Nanobody mutations at an interface with acireductone dioxygenase

The target is acireductone dioxygenase from Mesangiospermae.

Target sequence: MQENGEDQRLPHHKNPPEYVSMEELEKLGVLYWHLDPEKYENDPDLQKIREARGYSYMDLLDLCPEKVENYEQKLKNFYTEHIHADEEIRYCLEGSGYFDVRDKDDHWIRILIKAGDLIVLPAGIYHRFTLDTSNYIKVYIHTRFFMH

Starting nanobody, numbered sequentially along the chain: EVQLVESGGGVVQPGRSLRLSCAASGFTFSSYKMHWVRQAPGKGLEWIGNINTEGIPPYNPSLKSLVTISRDDSTNTLYLQMNSLRAEDTAIYYCARNKSSDPFTIPGSPDDLYWGKGTLVTVSS

Computed backbone of the complex, before any changes:
Amino acid sequence: MQENGEDQRLPHHKNPPEYVSMEELEKLGVLYWHLDPEKYENDPDLQKIREARGYSYMDLLDLCPEKVENYEQKLKNFYTEHIHADEEIRYCLEGSGYFDVRDKDDHWIRILIKAGDLIVLPAGIYHRFTLDTSNYIKVYIHTRFFMH
Amino acid sequence: EVQLVESGGGVVQPGRSLRLSCAASGFTFSSYKMHWVRQAPGKGLEWIGNINTEGIPPYNPSLKSLVTISRDDSTNTLYLQMNSLRAEDTAIYYCARNKSSDPFTIPGSPDDLYWGKGTLVTVSS
């Protein structure tokens, strides 16, 4: 993964490309499912995940230039490195984007998320988000709401 | 200063419907995601749902069939419609706003929201 000053929406592969297996991502605590995004409102597979992990909060985020005021600044803010005290679930319903995570050696791994991809980012992992060049994503977000 | 004032609470009989309102002032209402949250006696906070700036409202799945959230940006008002009320729906109902206008910011704690003062709903025969 390159960390340079180029447009964050470019794929930024090394040359030659270096790919990370799902087993390596799982060792970082990153989990993955592929679901049918057409079923998101009443999907029993999604409901099983929600129940197993205790998710009570949901949000729909629709990120494209036409709908977001100050779009370029907000996109840059998402690309600022983040860390959270609880795990995060991101379920792509439409479009695509990149979630970057730090590995154990503090290198960025870039994860492409497309429609149907559901990813869980573990608590305490540094991450950032950007769109790809398609410049659009619709994400269904799940998390735990204020425990106690 | 941000102000959120809930109204419409009171005592209602089981099986009835109730509509709560939240009057907002001190900010550009149309630019912010708004939430309804409730707290039953002796319990923690329970998220009911939110509504984004485009009027799309995701709901807590356990409440989805009982509630409808809407907003009127021309009157700076957020609404919660509740149907078929039960005794367990007795709670203080809060209107809340994300502190950030960033659509990807998820509130992780009560401190990530501006809160209204709440309105008490008592469902009792």
């Amino acid at each position: 993964m390159q960390e340079n000053g180029e447009d964050q929406r470019l794929p930024h592969h090394k040359n030659p490309p270096e790919y990370v297996s799902m087993e390596e991502l799982e060792k970082l605590g990153v989990l993955y499912w592929h679901l049918d995004p057409e079923k998101y409102e009443n999907d029993p597979d999604l409901q099983k995940i929600r129940e197993a992990r205790g998710y009570s909060y949901m949000d729909l985020l629709d990120l494209c230039p036409e709908k977001v005021e100050n779009y370029e600044q907000k996109l840059k803010n998402f690309y600022t490195e983040h860390i959270h005290a609880d795990e995060e679930i991101r379920y792509c319903l439409e479009g695509s984007g990149y979630f970057d995570v730090r590995d154990k050696d503090d290198h960025w791994i870039r994860i492409l998320i497309k429609a149907g991809d559901l990813i869980v980012l573990p608590a305490g992992i540094y991450h950032r988000f950007t769109l790809d060049t398609s410049n659009y994503i619709k994400v269904y977000i799940h998390t735990r709401f204020f425990m106690h | 200063e941000v102000q959120l004032v809930e109204s419409g609470g009171g005592v209602v009989q089981p099986g009835r419907s109730l509509r709560l309102s939240c009057a907002a002032s001190g900010f550009t209402f149309s630019s912010y995601k708004m939430h309804w949250v409730r707290q039953a006696p002796g319990k923690g906070l329970e998220w009911i749902g939110n509504i984004n700036t485009e009027g799309i409202p995701p709901y807590n799945p356990s409440l989805k069939s009982l509630v409808t959230i809407s907003r009127d940006d021309s009157t700076n008002t957020l609404y919660l419609q509740m149907n078929s009320l039960r005794a367990e729906d007795t709670a203080i109902y809060y209107c809340a706003r994300n502190k950030s206008s960033d659509p990807f910011t998820i509130p992780g704690s009560p401190d990530d929201l501006y809160w209204g003062k709440g309105t008490l709903v008592t469902v009792s025969s």

All structures and outcomes here are computed predictions, and none has been tested experimentally.

The first mutant, I106V in the binder's CDR3, leaves predicted binding essentially unchanged. Isoleucine lies against target Y57, D59 and I141, while valine, one carbon shorter, keeps only Y57. Binder P58 also loses its packing against target M58. These contacts seem to matter little, and the parent sequence keeps I106.

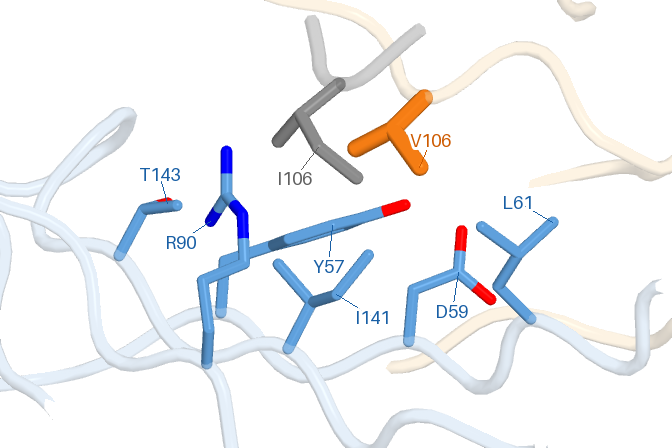
I106V with target residues including Y57, D59 and I141, showing the old side chain in gray, the new one in orange and the target's residues in blue. Each close-up shows one of several predicted models, with close polar atoms joined by dashes; some don't hold up in repeat predictions, and the text doesn't count them.

With F104V, also in CDR3, the modelled interaction gets stronger. Phenylalanine contacts a hydrophobic patch made of target L61, L63 and F78, and valine retains L61 and F78. Losing a contact does not explain a gain, though the smaller side chain may be easier to seat there. This mutant becomes the parent sequence.

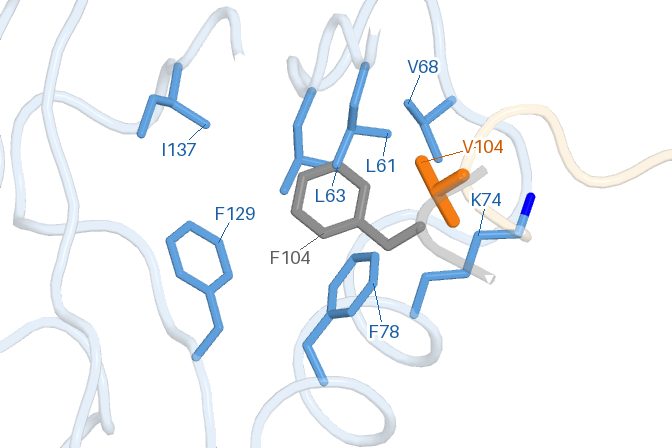
F104V beside target L61, L63, V68, K74 and F78.

K33Y in CDR1 gives a large predicted loss. The lysine forms a salt bridge with target D59, whereas the tyrosine mutant cannot be placed reliably on the target. A bulky neutral ring cannot replace the positive charge, which suggests that this pairing helps anchor the complex. K33 stays.

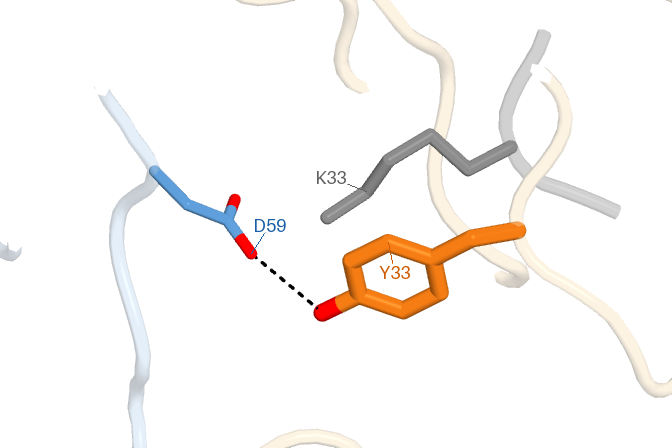
K33Y shown with target D59.

P107F in CDR3 is expected to hurt badly. Proline rests against target Y57, and with phenylalanine the binding arrangement becomes too uncertain to read contacts from. The large ring may not fit, or the loop may need the backbone restraint that proline supplies. The mutation is dropped.

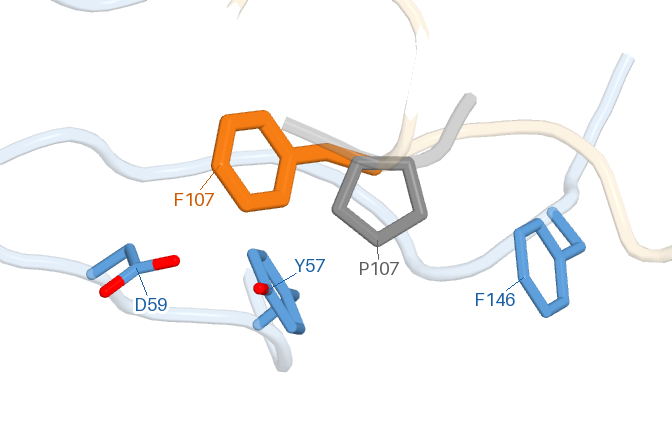
P107F laid onto the parent's pose, with target Y57, D59 and F146.

Predicted binding is about the same with V104T. Threonine has nearly the shape of valine and touches the same target residues, L61 and F78, while binder K33 adds some packing against target D59. The patch appears to tolerate a hydroxyl without rewarding it, so V104 remains.

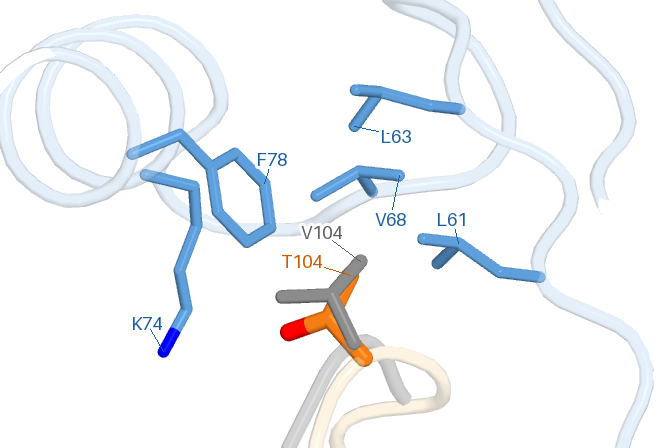
V104T near target L61, L63, V68, K74 and F78.

G108K in CDR3 improves predicted binding. Glycine only grazes target F146, but lysine reaches target E88 and forms a salt bridge. Elsewhere, binder K64 gains a hydrogen bond to the backbone of target E41. Either new contact could contribute, and K108 joins V104 in the parent sequence.

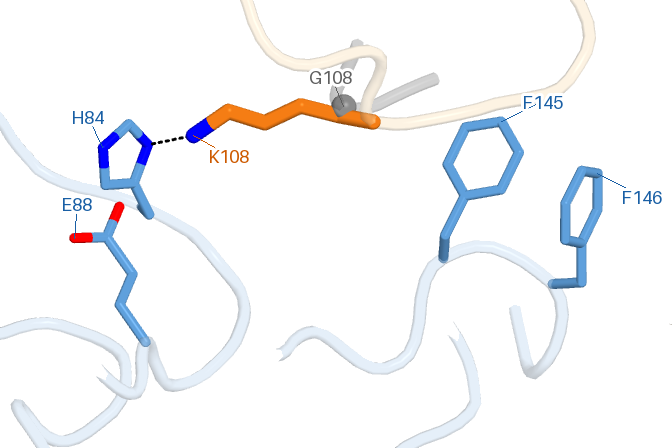
G108K with target H84, E88, F145 and F146.

The CDR3 mutant D102T is predicted to bind worse. Aspartate sits against target K74, where its negative charge complements the lysine, while threonine contacts target F78 instead. Giving up the charge pairing probably costs more than the new contact returns. D102 is retained.

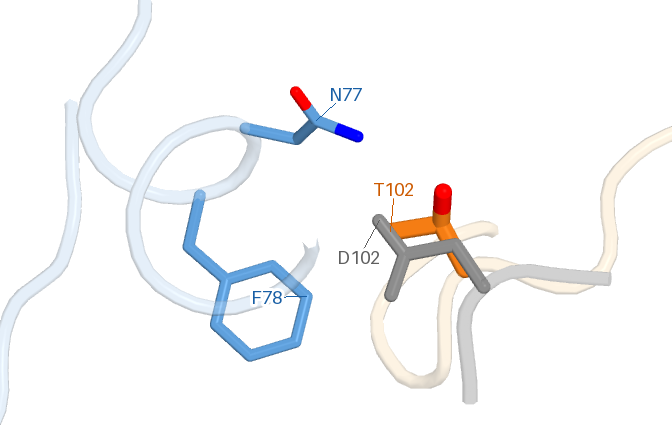
D102T near target N77 and F78, with the old binder laid onto the new pose.

K108T makes little difference to the modelled interaction. The salt bridge to target E88 disappears, and threonine only brushes target F146. This qualifies the G108K result: if threonine does about as well as lysine, the salt bridge is unlikely to be the whole reason for that gain. Replacing a flexible glycine may itself steady the loop. The parent sequence keeps K108.

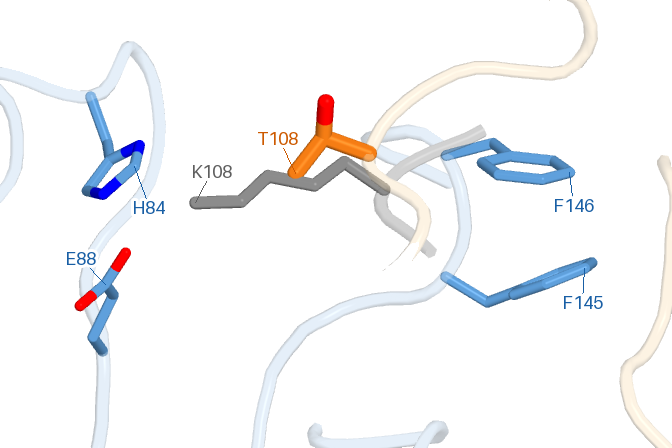
K108T alongside target H84, E88, F145 and F146.

P58V in CDR2 brings a predicted gain. In the parent sequence, proline makes only glancing contact with the target strand at M58, D59 and L60. Valine settles against M58 and L60, and its branched hydrocarbon side chain plausibly suits those two hydrophobic residues better. V58 is carried forward with V104 and K108.

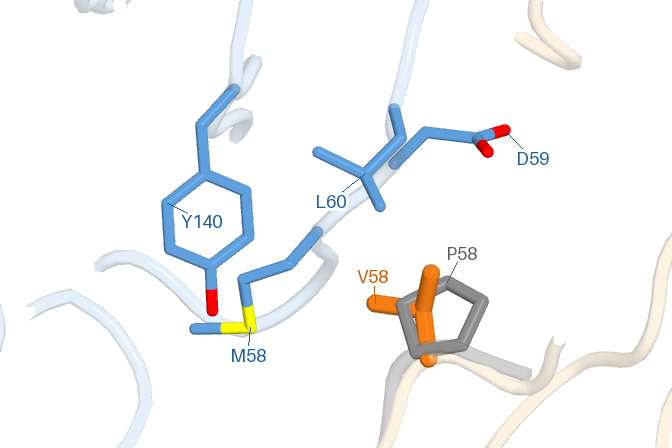
P58V next to target M58, D59, L60 and Y140.

Enlarging that side chain with V58L leaves predicted binding where it was. Leucine keeps target M58 and L60 and also reaches D59 and Y140. Touching more of the target need not help, and valine may already cover the useful part of this surface. V58 stays.

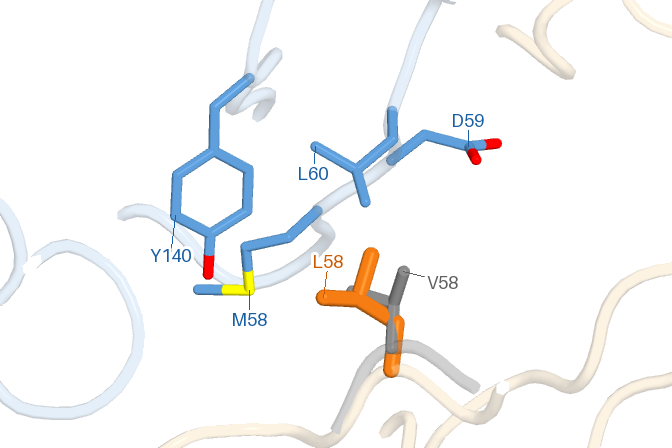
V58L next to target M58, D59, L60 and Y140.

With N50D in CDR2, the modelled interaction gets much weaker. Both asparagine and aspartate hydrogen bond to target Y57, but aspartate also puts a negative charge close to target D59. Since the shape is similar and the hydrogen bond survives, repulsion between the two acids is the likely cause. N50 is kept.

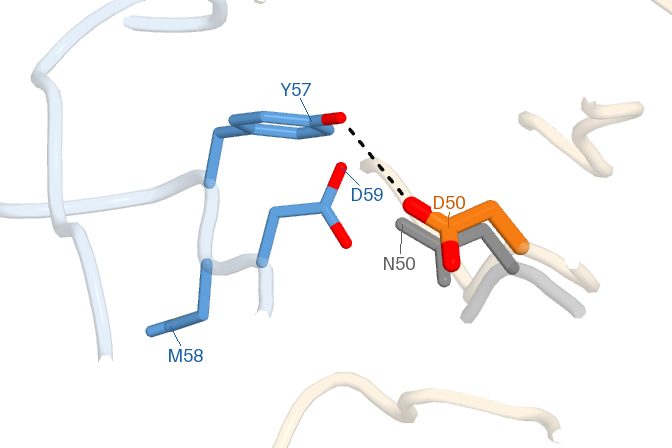
N50D with target Y57, M58 and D59.

T53P in CDR2 is expected to neither help nor hurt. Neither residue makes a lasting contact with the target, and the loop apparently accommodates proline here. The parent sequence is unchanged.

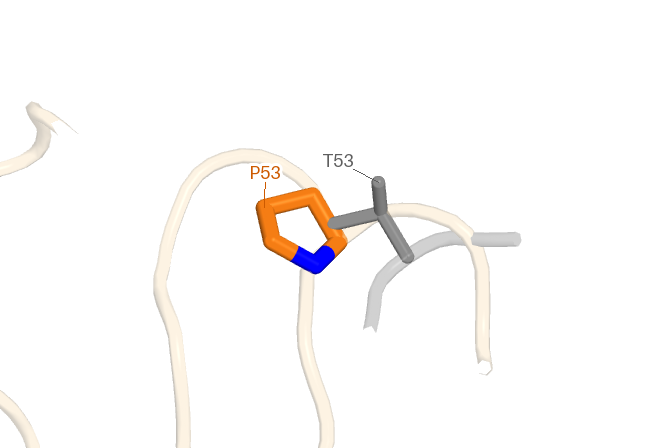
T53P, with no target residue close enough to be drawn.

P107K reduces predicted binding. Proline in the current parent sequence lies against target Y57 and F145, whereas lysine manages only a marginal contact with target D86. Other parts of CDR3 suffer too, as binder D102 loses its packing against target K74 and binder I106 its packing against target D59. That pattern suggests proline both fits the aromatic surface and positions its neighbours, and it stays.

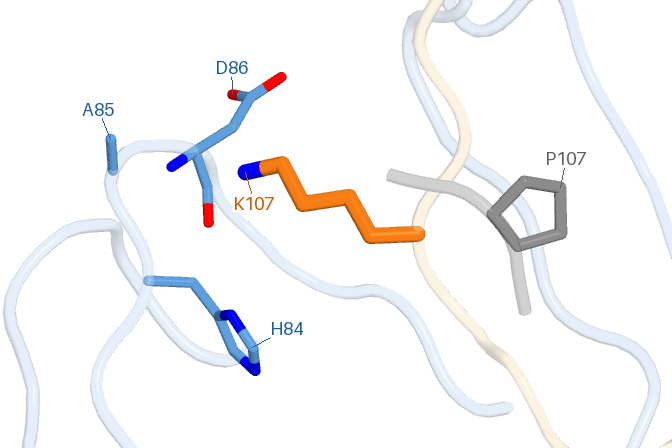
P107K near target H84, A85 and D86, with the old binder laid onto the new pose.

V104T, now made in the parent sequence containing V58 and K108, again has little effect on predicted binding. Here valine touches target L61, V68, K74 and F78, and threonine holds on to F78 alone. The contacts do not explain why this costs so little. Valine is retained.

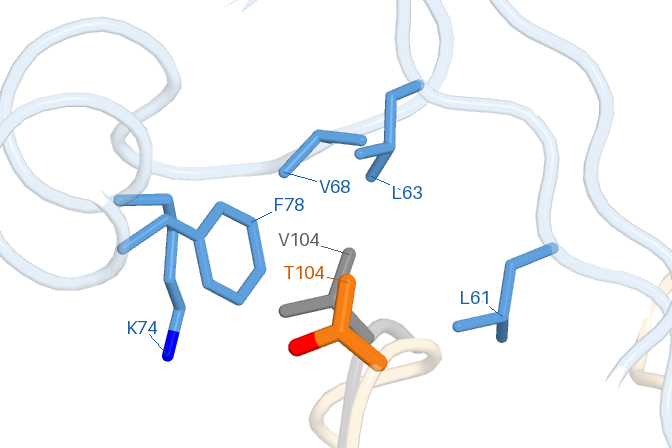
V104T in the updated parent sequence, with target L61, L63, V68, K74 and F78.

The CDR1 mutant S31D is predicted to bind about as well as the parent sequence. Neither serine nor aspartate engages the target consistently, which is probably why an added acid is harmless here although it is costly at binder position 50. The mutation is not carried forward.

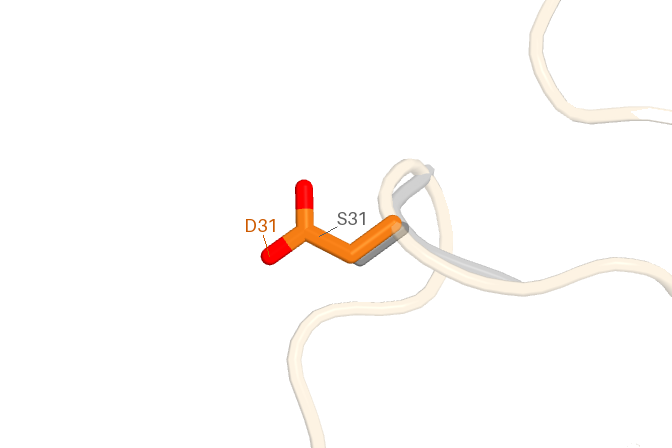
S31D, with no target residue near enough to appear.

P107S produces a predicted loss. Proline's packing against target Y57 and F145 gives way to a hydrogen bond from the serine backbone to Y57. Binder K108 picks up contacts with target Y57 and T143, but binder W115 loses target F146. Large aromatic, long charged and small polar replacements all fare worse at 107, so bulk alone is an unlikely explanation, and proline's compact, rigid ring is probably what matters. P107 is kept.

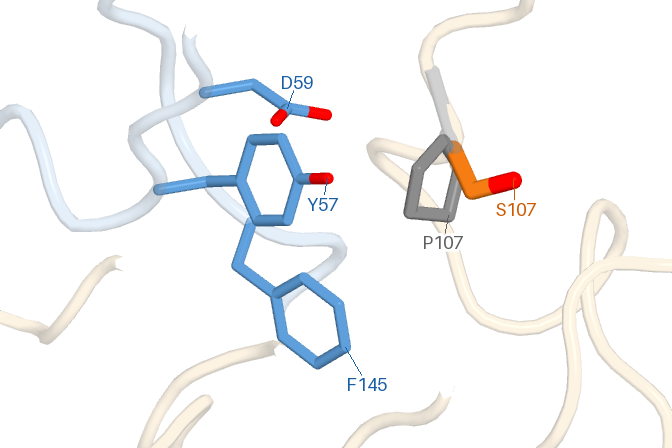
P107S beside target Y57, D59 and F145.

The best design overall is P58V+F104V+G108K. It is predicted to bind far better than the starting nanobody, with moderate confidence in the modelled interface.

Final sequence: EVQLVESGGGVVQPGRSLRLSCAASGFTFSSYKMHWVRQAPGKGLEWIGNINTEGIPVYNPSLKSLVTISRDDSTNTLYLQMNSLRAEDTAIYYCARNKSSDPVTIPKSPDDLYWGKGTLVTVSS

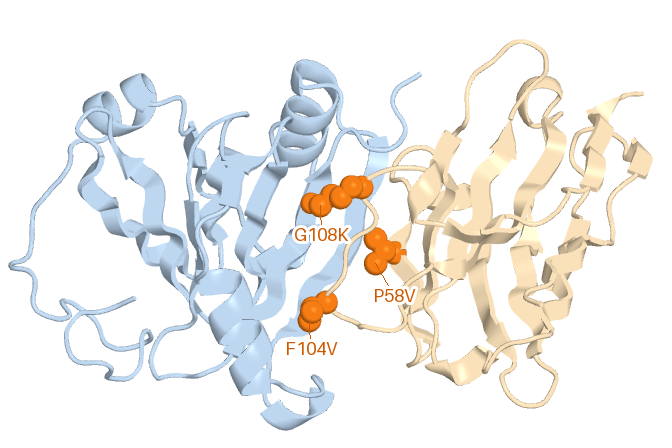
The whole final complex, with the target in pale blue, the binder in pale orange and the side chains of P58V+F104V+G108K as orange spheres.

The predictions favor a binder that complements the target strand from Y57 to L61, especially the charge of D59. That means a positive side chain at binder 33 to pair with target D59, a neutral hydrogen bonding residue at binder 50 for target Y57, and proline at binder 107 against target Y57 and F145. An acid at binder 102 is also favored, and it forms a salt bridge with target K74 in the final model. Binder framework residues V37, L45, W47 and W115, together with P110 and L113 in CDR3, provide a hydrophobic surface for target F146, though no mutant tests them directly.

Elsewhere the predictions allow more choice. Binder 58 does well with valine or leucine against target M58 and L60, and binder 104 with a small branched residue, valine or threonine, near target F78. At binder 108, lysine is favored over glycine and can reach target E88, but threonine serves about as well. The changes to avoid are replacing P107, removing the charge of K33 or D102, returning to phenylalanine at 104, and putting an acid at binder 50 beside target D59.